Q: The target is B9 domain-containing protein 1 from Percomorphaceae, and the binder is a nanobody.
Target sequence: MAAANPSVFLLAVNGQIEGANFPEYDNLYCKYCFVYGHDWAPTTGLEEGITQITCKSGQSSHRLVWNFPLETTFKSTNPSGWPQLVLSVYGPDVFGNDVVRGYGATHVPFTPGQHTRTVPMFVPEPTWRLQKFTGWLLGRRPEYTDPKVVAQGEGREVTRVCSQGFVTVSFHIVTKDMKKMGYDTGPPAPAHTQSASTMWSTEEQP
Starting nanobody, the first template: QVQLVESGGGLVQAGGSLRLSCAASGSLFEYIAMGWYRQAPGKQRELVAAITDEGQTLYADSVKGRFTLSRDNAKNTVYLQMNSLKPEDTAVYYCNVLDAGDYWGQGTQVTVSS

The two are predicted to dock like this:
Amino acid sequence: MAAANPSVFLLAVNGQIEGANFPEYDNLYCKYCFVYGHDWAPTTGLEEGITQITCKSGQSSHRLVWNFPLETTFKSTNPSGWPQLVLSVYGPDVFGNDVVRGYGATHVPFTPGQHTRTVPMFVPEPTWRLQKFTGWLLGRRPEYTDPKVVAQGEGREVTRVCSQGFVTVSFHIVTKDMKKMGYDTGPPAPAHTQSASTMWSTEEQP
Amino acid sequence: QVQLVESGGGLVQAGGSLRLSCAASGSLFEYIAMGWYRQAPGKQRELVAAITDEGQTLYADSVKGRFTLSRDNAKNTVYLQMNSLKPEDTAVYYCNVLDAGDYWGQGTQVTVSS
């Protein structure tokens, strides 16, 4: 009796939050979470995390390095609601309190394989610049922003002109049963066809 | 909330071509993944093609090789180029964000005659 056909496809996400470039800030850490549609569910791994604090190593560039691992697997019945990685970067103000320095989001890549993404980071601004400046002077209130609001509202409340820096993320993507579920995730890429077959060997390596 | 307007549908003979357009309003279109869906009479709405903000595409097997999804971020528009149309492609076509709201426009009718 053949096994039943799959009722879901799988998306395995491995990678790293490699680092950031924030010209104006140092001593930053990053919180992340995955946001996905209601037909998606995580199966293994972490949906959220917090990196260590990092600092710029000397001069010359504004690069900050975390190399923080990502490892999460999802299942779904359809590609609608495809997962996004939502990022929040924090650092100290003049009083030493952590405040948000930027939000950003990117979709998990569709295509299997290695990908690198440069995610622009910005501050949501529902109020006027003048009121923000006076708020800064009066007492540095932390931003109250739900990460899911950033993912849902990328076209709603946030403007591109407020970019504060970038976070670099690398992904290694593996999918299973996408084709059996009726979907093709790759462009027609030229295959690097290796004609050599790999044979199992019972001999031990030297 | 992003407003989406579909256009470009019509009647075409089998083997013909149409190009659908989806114009979006709102900021940050360039950061949003978009999808085209279709619904034939008596069937459920199905995803036909999707495109990420980075330009990666995903297609249903039934249209792969015949349909091409692209985006023009300067015009806040996605395009679905439909070639080698078959009568089975007859449906109302809708665009929507890939990962968000339940709002659907009126769609654009595509009818492929034999």
Every structure here, and every gain, loss or neutral result, is a computed estimate and not a measurement. Start with L98Y, in CDR3 of the binder. After this change, is binding to the target predicted to go down?

A: Yes, it is predicted to go down, and by a large margin, so the template is unchanged. In the template, the binder's Leu98 packs against Ser80, Trp82 and Phe110 of the target, while its backbone pairs with the backbone of the target's Gly81. With Tyr98 the modelling no longer settles on a trustworthy placement, so there are no new contacts to read. A likely reason is that the larger ring, with its polar hydroxyl, does not suit the greasy spot that leucine fills.

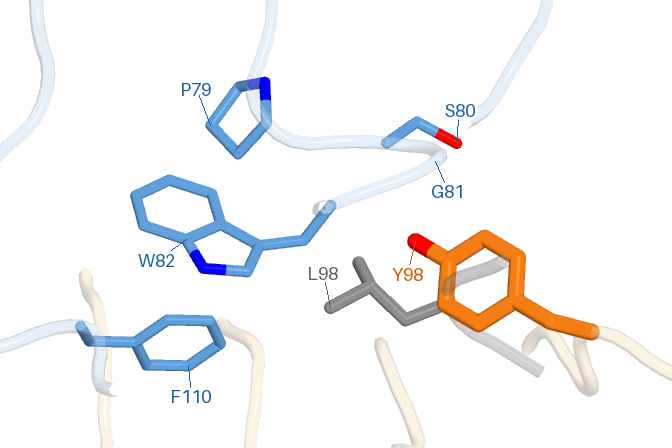
Close-up of L98Y, with the old leucine in gray, the new tyrosine in orange and target residues Pro79, Ser80, Gly81, Trp82 and Phe110 in blue. Here and below, any dashes link polar atoms that lie close in one sampled model; some don't hold up in repeat predictions, and the text doesn't count them.

Q: Take the same position with a smaller, polar side chain, L98N. Is this variant a predicted gain, loss or neutral?

A: A loss, again a large one in the predictions, and the template stays as it was. The contacts at stake are the same: the packing of Leu98 on the target's Ser80, Trp82 and Phe110, and the backbone pairing with Gly81. Asn98 also leaves the model without a dependable placement. Asparagine is nearer to leucine in size than tyrosine is, so polarity probably matters here: an amide is a poor partner for the target's Trp82 and Phe110.

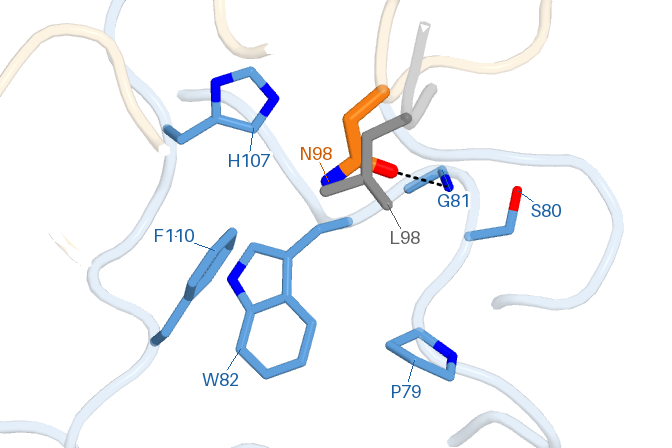
Close-up of L98N, with target residues Pro79, Ser80, Gly81, Trp82, His107 and Phe110.

Q: Next come two changes together, D53E in CDR2 and D99S in CDR3. Is the predicted effect of D53E/D99S on affinity enhancing, neutral or detrimental?

A: Enhancing, by prediction, and this variant becomes the new template. Before the change, the binder's Asp53 only brushes the target's His107. Glu53 hydrogen-bonds to Thr106 and His107, and also to the backbone of His107. At the other position, Asp99 hydrogen-bonds to the target's Gln84 and His107, whereas Ser99 keeps only the bond to Gln84. The longer acidic side chain at 53 may make up for what is given up at 99, but the two changes were not separated, so neither can claim the gain.

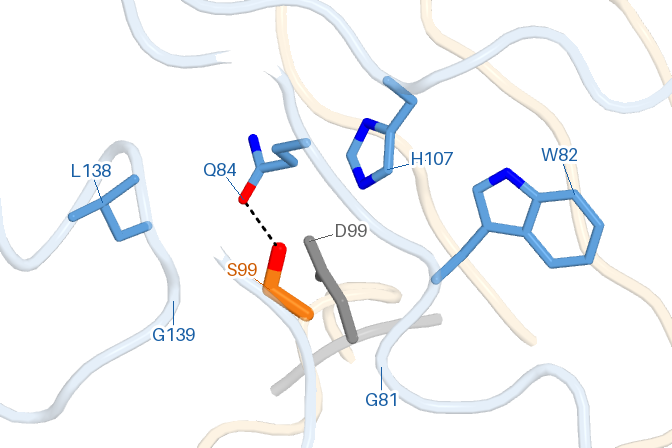
Close-up of D99S, with target residues Gly81, Trp82, Gln84, His107, Leu138 and Gly139.

Q: On that template, L98R is paired with Y103F, both in CDR3. Is L98R/Y103F predicted to weaken or strengthen the grip on the target?

A: To weaken it, severely, so the template is kept. Leu98 is still packing on the target's Trp82 and Phe110 and pairing through its backbone with Gly81, while Tyr103 has no lasting contact with the target. In the variant neither residue can be placed with any certainty. A charged arginine is probably a bad match for the greasy surface under position 98, though the paired change means the loss is not strictly isolated to it.

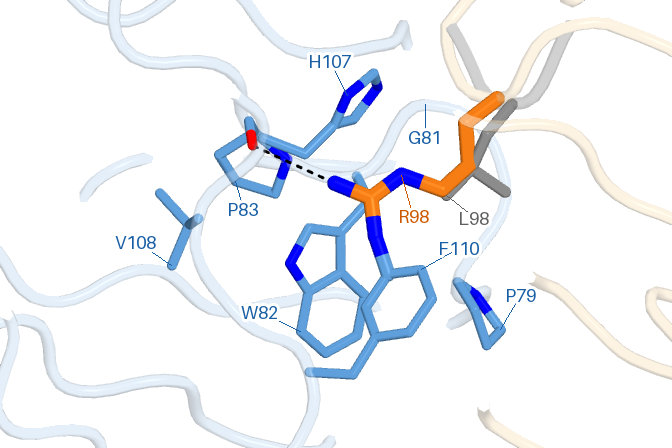
Close-up of L98R, with target residues Pro79, Gly81, Trp82, Pro83, His107, Val108 and Phe110.

Q: Now L28I in CDR1 with Y59D in CDR2. If the L28I/Y59D variant were made, would it be expected to lose grip?

A: Yes, its grip is predicted to loosen, and the template does not change. Leu28 of the binder packs on the target's Phe133, Trp136 and Val161; Ile28 still finds greasy neighbors, in Phe122, Trp136 and Leu137. Position 59 pairs backbone to backbone with the target's Asp184 both before and after. Elsewhere Gln56 gains a hydrogen bond to His115, and Glu53 loses its bond to His107. One plausible cause is that Asp59 brings a negative charge near the target's Asp184, but the two changes were only tried together.

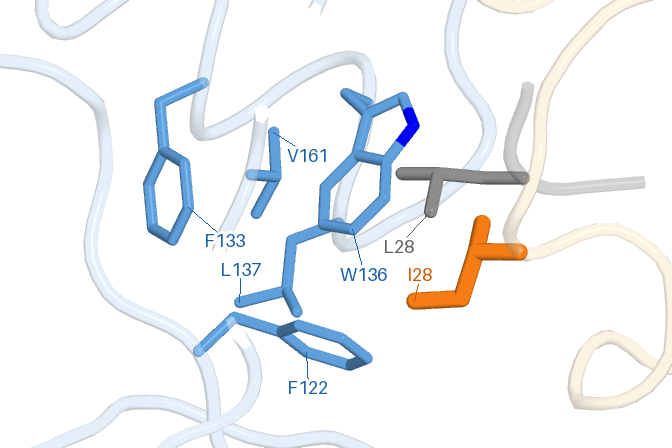
Close-up of L28I, with target residues Phe122, Phe133, Trp136, Leu137 and Val161.

Q: G101D puts an acidic side chain into CDR3. After it, does predicted binding go down?

A: No, it stays about level, and the template is retained. Gly101 has no steady contact with the target, while Asp101 hydrogen-bonds to the backbone of the target's Arg141. Around it, the binder's Ile32 and Val97 come to pack on Gly139, and Gln56 gains a bond to His115. Against that, Tyr31 loses its packing on Phe122, Glu53 its hydrogen bond to His107, and Leu98 its backbone pairing with Gly81. The new contacts may simply be offset by the lost ones.

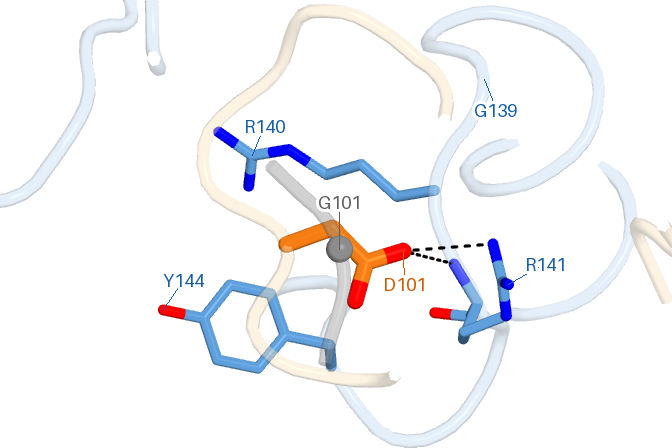
Close-up of G101D, with target residues Gly139, Arg140, Arg141 and Tyr144.

Q: Q56S in CDR2 comes with D102S in CDR3. Is Q56S/D102S a predicted gain, loss or neutral?

A: A loss in the predictions, so the template stands. Gln56 of the binder packs on the target's Pro109 and hydrogen-bonds to the backbone of Phe110. Ser56 hardly reaches Phe110 at all. Residue 102 has no steady contact with the target as either aspartate or serine, and the backbone of Leu98 picks up a pairing with Trp82. Serine is probably too short to do glutamine's work at 56, although the change at 102 could also contribute.

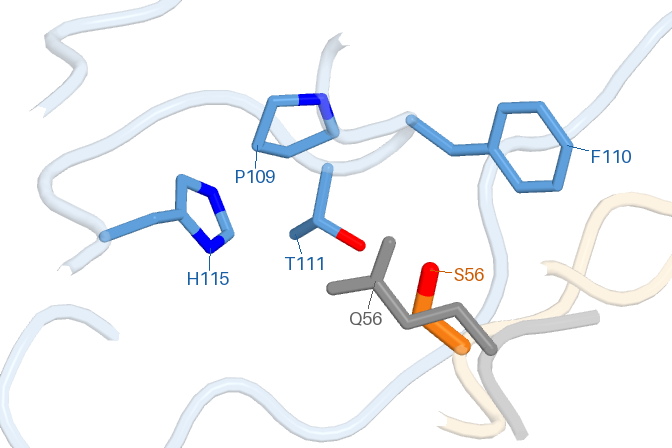
Close-up of Q56S, with target residues Pro109, Phe110, Thr111 and His115.

Q: Position 56 again, now with an acid: Q56E together with L58I, both in CDR2. Is the predicted effect enhancing, neutral or detrimental?

A: Enhancing, as predicted, and Q56E/L58I is carried forward as the template. Glu56 packs on the target's Pro109 and Phe110, hydrogen-bonds to Thr111 and to the backbones of Phe110 and Thr111, and forms a salt bridge with Arg117. Ile58 keeps all of Leu58's packing, on Pro79, Trp82, Phe110, Tyr183 and Thr185. The negative charge facing Arg117 is a reasonable explanation, but with both changes made at once it remains an inference.

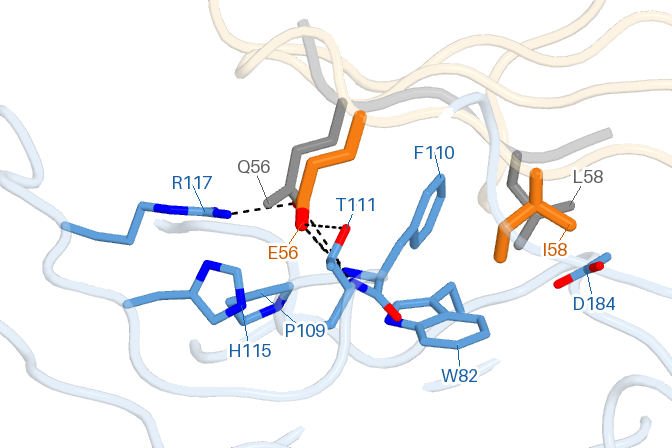
Close-up of L58I and Q56E, with target residues Trp82, Pro109, Phe110, Thr111, His115, Arg117 and Asp184.

Q: T52N is a single change, also in CDR2. Is it predicted to weaken or strengthen the grip?

A: To strengthen it, and T52N joins the template. The change stands alone, so the predicted gain belongs to it. The contacts do not say why: Thr52 packs on the target's Phe110, and Asn52 does the same, with no new partner listed.

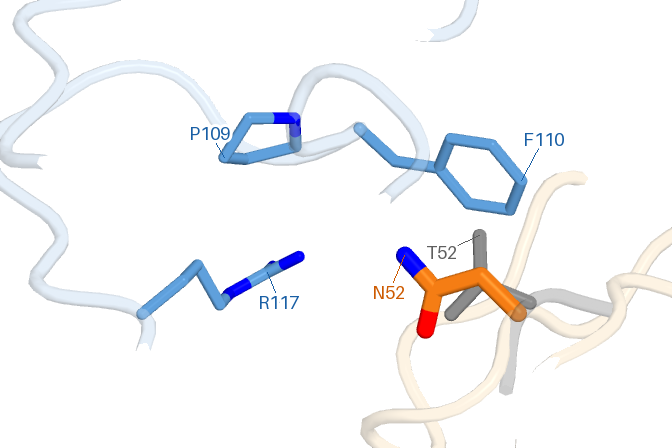
Close-up of T52N, with target residues Pro109, Phe110 and Arg117.

Q: Y31I swaps an aromatic ring in CDR1 for a branched aliphatic chain. Would this variant be expected to lose grip?

A: No, its predicted grip stays about the same, and the template is not replaced. Tyr31 packs on the target's Pro120 and Phe122; Ile31 packs on Phe122 and Phe133 instead. The binder shifts somewhat on the target, and Leu28 comes to pack on Val161. One greasy contact seems to stand in for another.

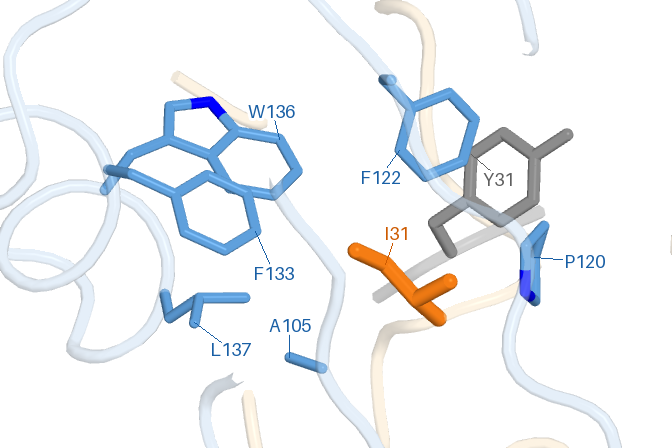
Close-up of Y31I, with target residues Ala105, Pro120, Phe122, Phe133, Trp136 and Leu137.

Q: Y31F keeps the ring and removes only the hydroxyl. Does predicted binding go down?

A: No, it holds about level, so the template remains. Phe31 packs on the same two target residues as Tyr31, Pro120 and Phe122, though the binder's placement moves a little. The hydroxyl makes no listed bond to the target, which fits with its removal costing little.

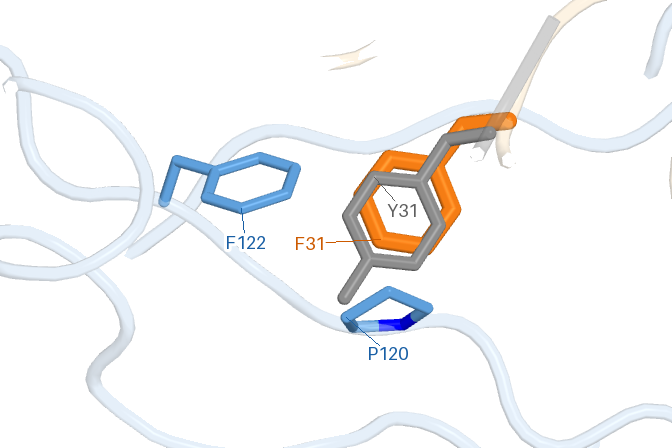
Close-up of Y31F, with target residues Pro120 and Phe122.

Q: L28K places a positive charge in CDR1. Is it a predicted gain, loss or neutral?

A: Neutral, by prediction, and the template is unchanged. In the current template Leu28 has no steady contact with the target. Lys28 packs on the target's Trp136 and Leu137 and hydrogen-bonds to the backbone of Leu137, while the whole binder shifts. Why these added contacts bring no predicted benefit is not clear from the model.

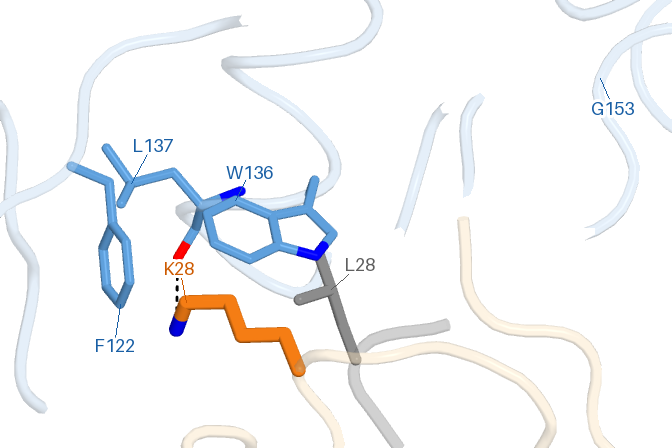
Close-up of L28K, with target residues Phe122, Trp136, Leu137 and Gly153.

Q: Two larger side chains go into CDR2 together, A50F and N52R. Is the predicted effect of A50F/N52R enhancing, neutral or detrimental?

A: Detrimental, and strongly so in the predictions; the template is kept. Ala50 and Asn52 both pack on the target's Phe110. Phe50 scarcely meets it. Arg52 gathers many contacts, with Thr106, His107, Pro109, Phe110 and Arg117, but it sits close to the like charge of Arg117. The binder shifts, Glu54 gains a salt bridge with Arg117, Glu53 loses its contacts with the His107 backbone and side chain packing, and Ala60 loses Tyr183. Bulk at 50 and repulsion at 52 are both plausible causes, and the pair cannot be untangled.

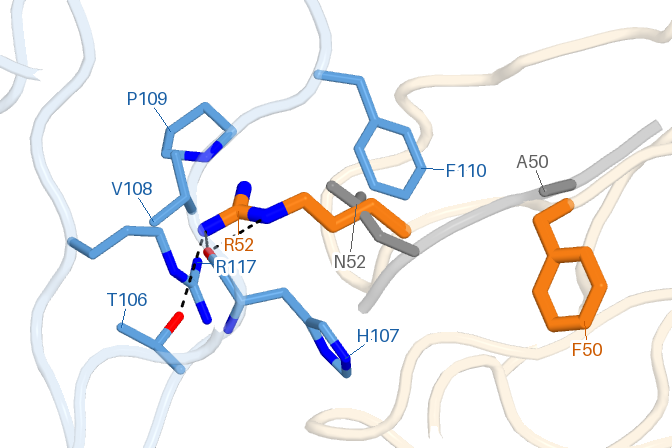
Close-up of N52R and A50F, with target residues Thr106, His107, Val108, Pro109, Phe110 and Arg117.

Q: L98G removes the side chain at CDR3 position 98. Is it predicted to weaken or strengthen the grip?

A: To weaken it, by a large margin, so the template stays. Leu98 packs on the target's Trp82 and Phe110 and pairs through its backbone with Gly81. Gly98 has little more than a glancing contact with His107, and the binder shifts, with Ser99 now packing on Gly81. With no side chain, glycine cannot fill the greasy contact that leucine makes, which probably explains much of the loss.

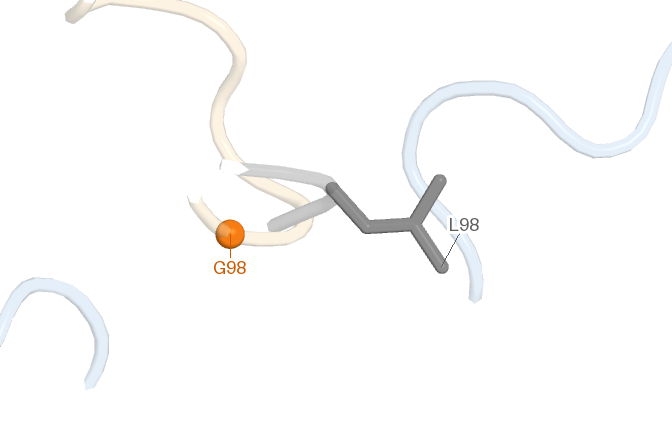
Close-up of L98G, where no target residue is close enough to be drawn.

Q: Last, E56S in CDR2 with S99T in CDR3. If E56S/S99T were made, would it be expected to lose grip?

A: No, its predicted grip is about the same, and the template is not replaced. Ser56 keeps only the packing on the target's Phe110, giving up Glu56's hydrogen bonds and its salt bridge with Arg117. Thr99, where Ser99 had only slight contacts, packs on Val35, Tyr36 and Gly81 and hydrogen-bonds to His107 and to the backbone of Trp82; its own backbone bonds to Arg140. The binder shifts, Val2 gains packing on Gly135, Gly139 and Arg140, and Glu53 loses its His107 contacts. Gains around 99 may offset losses at 56 and 53.

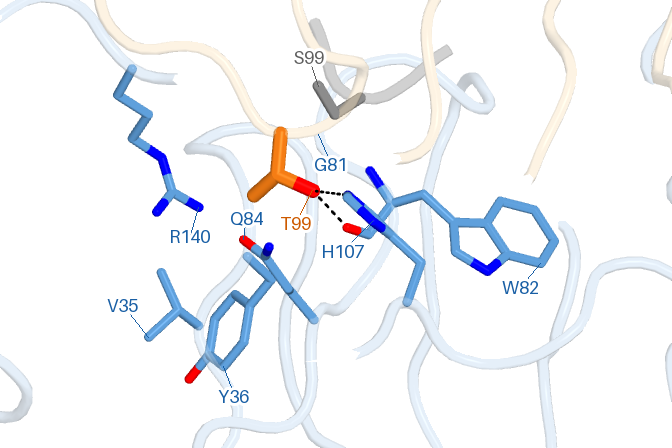
Close-up of S99T, with target residues Val35, Tyr36, Gly81, Trp82, Gln84, His107 and Arg140.

Q: Which design ends up best?

A: The template that came out of T52N. It carries T52N, D53E, Q56E, L58I and D99S, and is predicted to be far better than the starting nanobody.
Final nanobody: QVQLVESGGGLVQAGGSLRLSCAASGSLFEYIAMGWYRQAPGKQRELVAAINEEGETIYADSVKGRFTLSRDNAKNTVYLQMNSLKPEDTAVYYCNVLSAGDYWGQGTQVTVSS

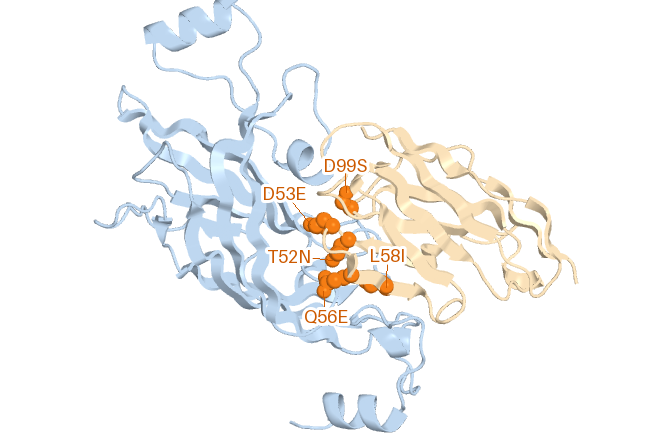
The whole final complex, with the target in pale blue, the binder in pale orange and the side chains that differ from the start as orange spheres.

Q: What, then, does this target want from a binder?

A: The predictions favor leucine at 98 most clearly. Tyrosine, asparagine, arginine and glycine all bring large predicted losses there, so a mid-sized greasy side chain against the target's Trp82 and Phe110 is the one to keep.

In CDR2, they favor a small residue at 50 and asparagine at 52, both against Phe110; avoid adding bulk and positive charge there together. Glutamate at 53, reaching Thr106 and His107, and glutamate at 56, facing Arg117, both belong to predicted gains, but each arrived with a partner. Serine at 56 is part of one loss and one neutral result, so the acid there looks helpful but not proven essential. An aliphatic residue at 58 suits the patch around Pro79, Phe110 and Tyr183. Aspartate at 59, near the target's Asp184, is best avoided, with the caution that it was tried only alongside L28I.

CDR1 is more forgiving: 31 accepts tyrosine, phenylalanine or isoleucine, and 28 accepts leucine or lysine, with little predicted change. In the framework, the model supports keeping Leu47 against Pro79 and Tyr183, and Lys64 opposite Asp184, though neither was varied.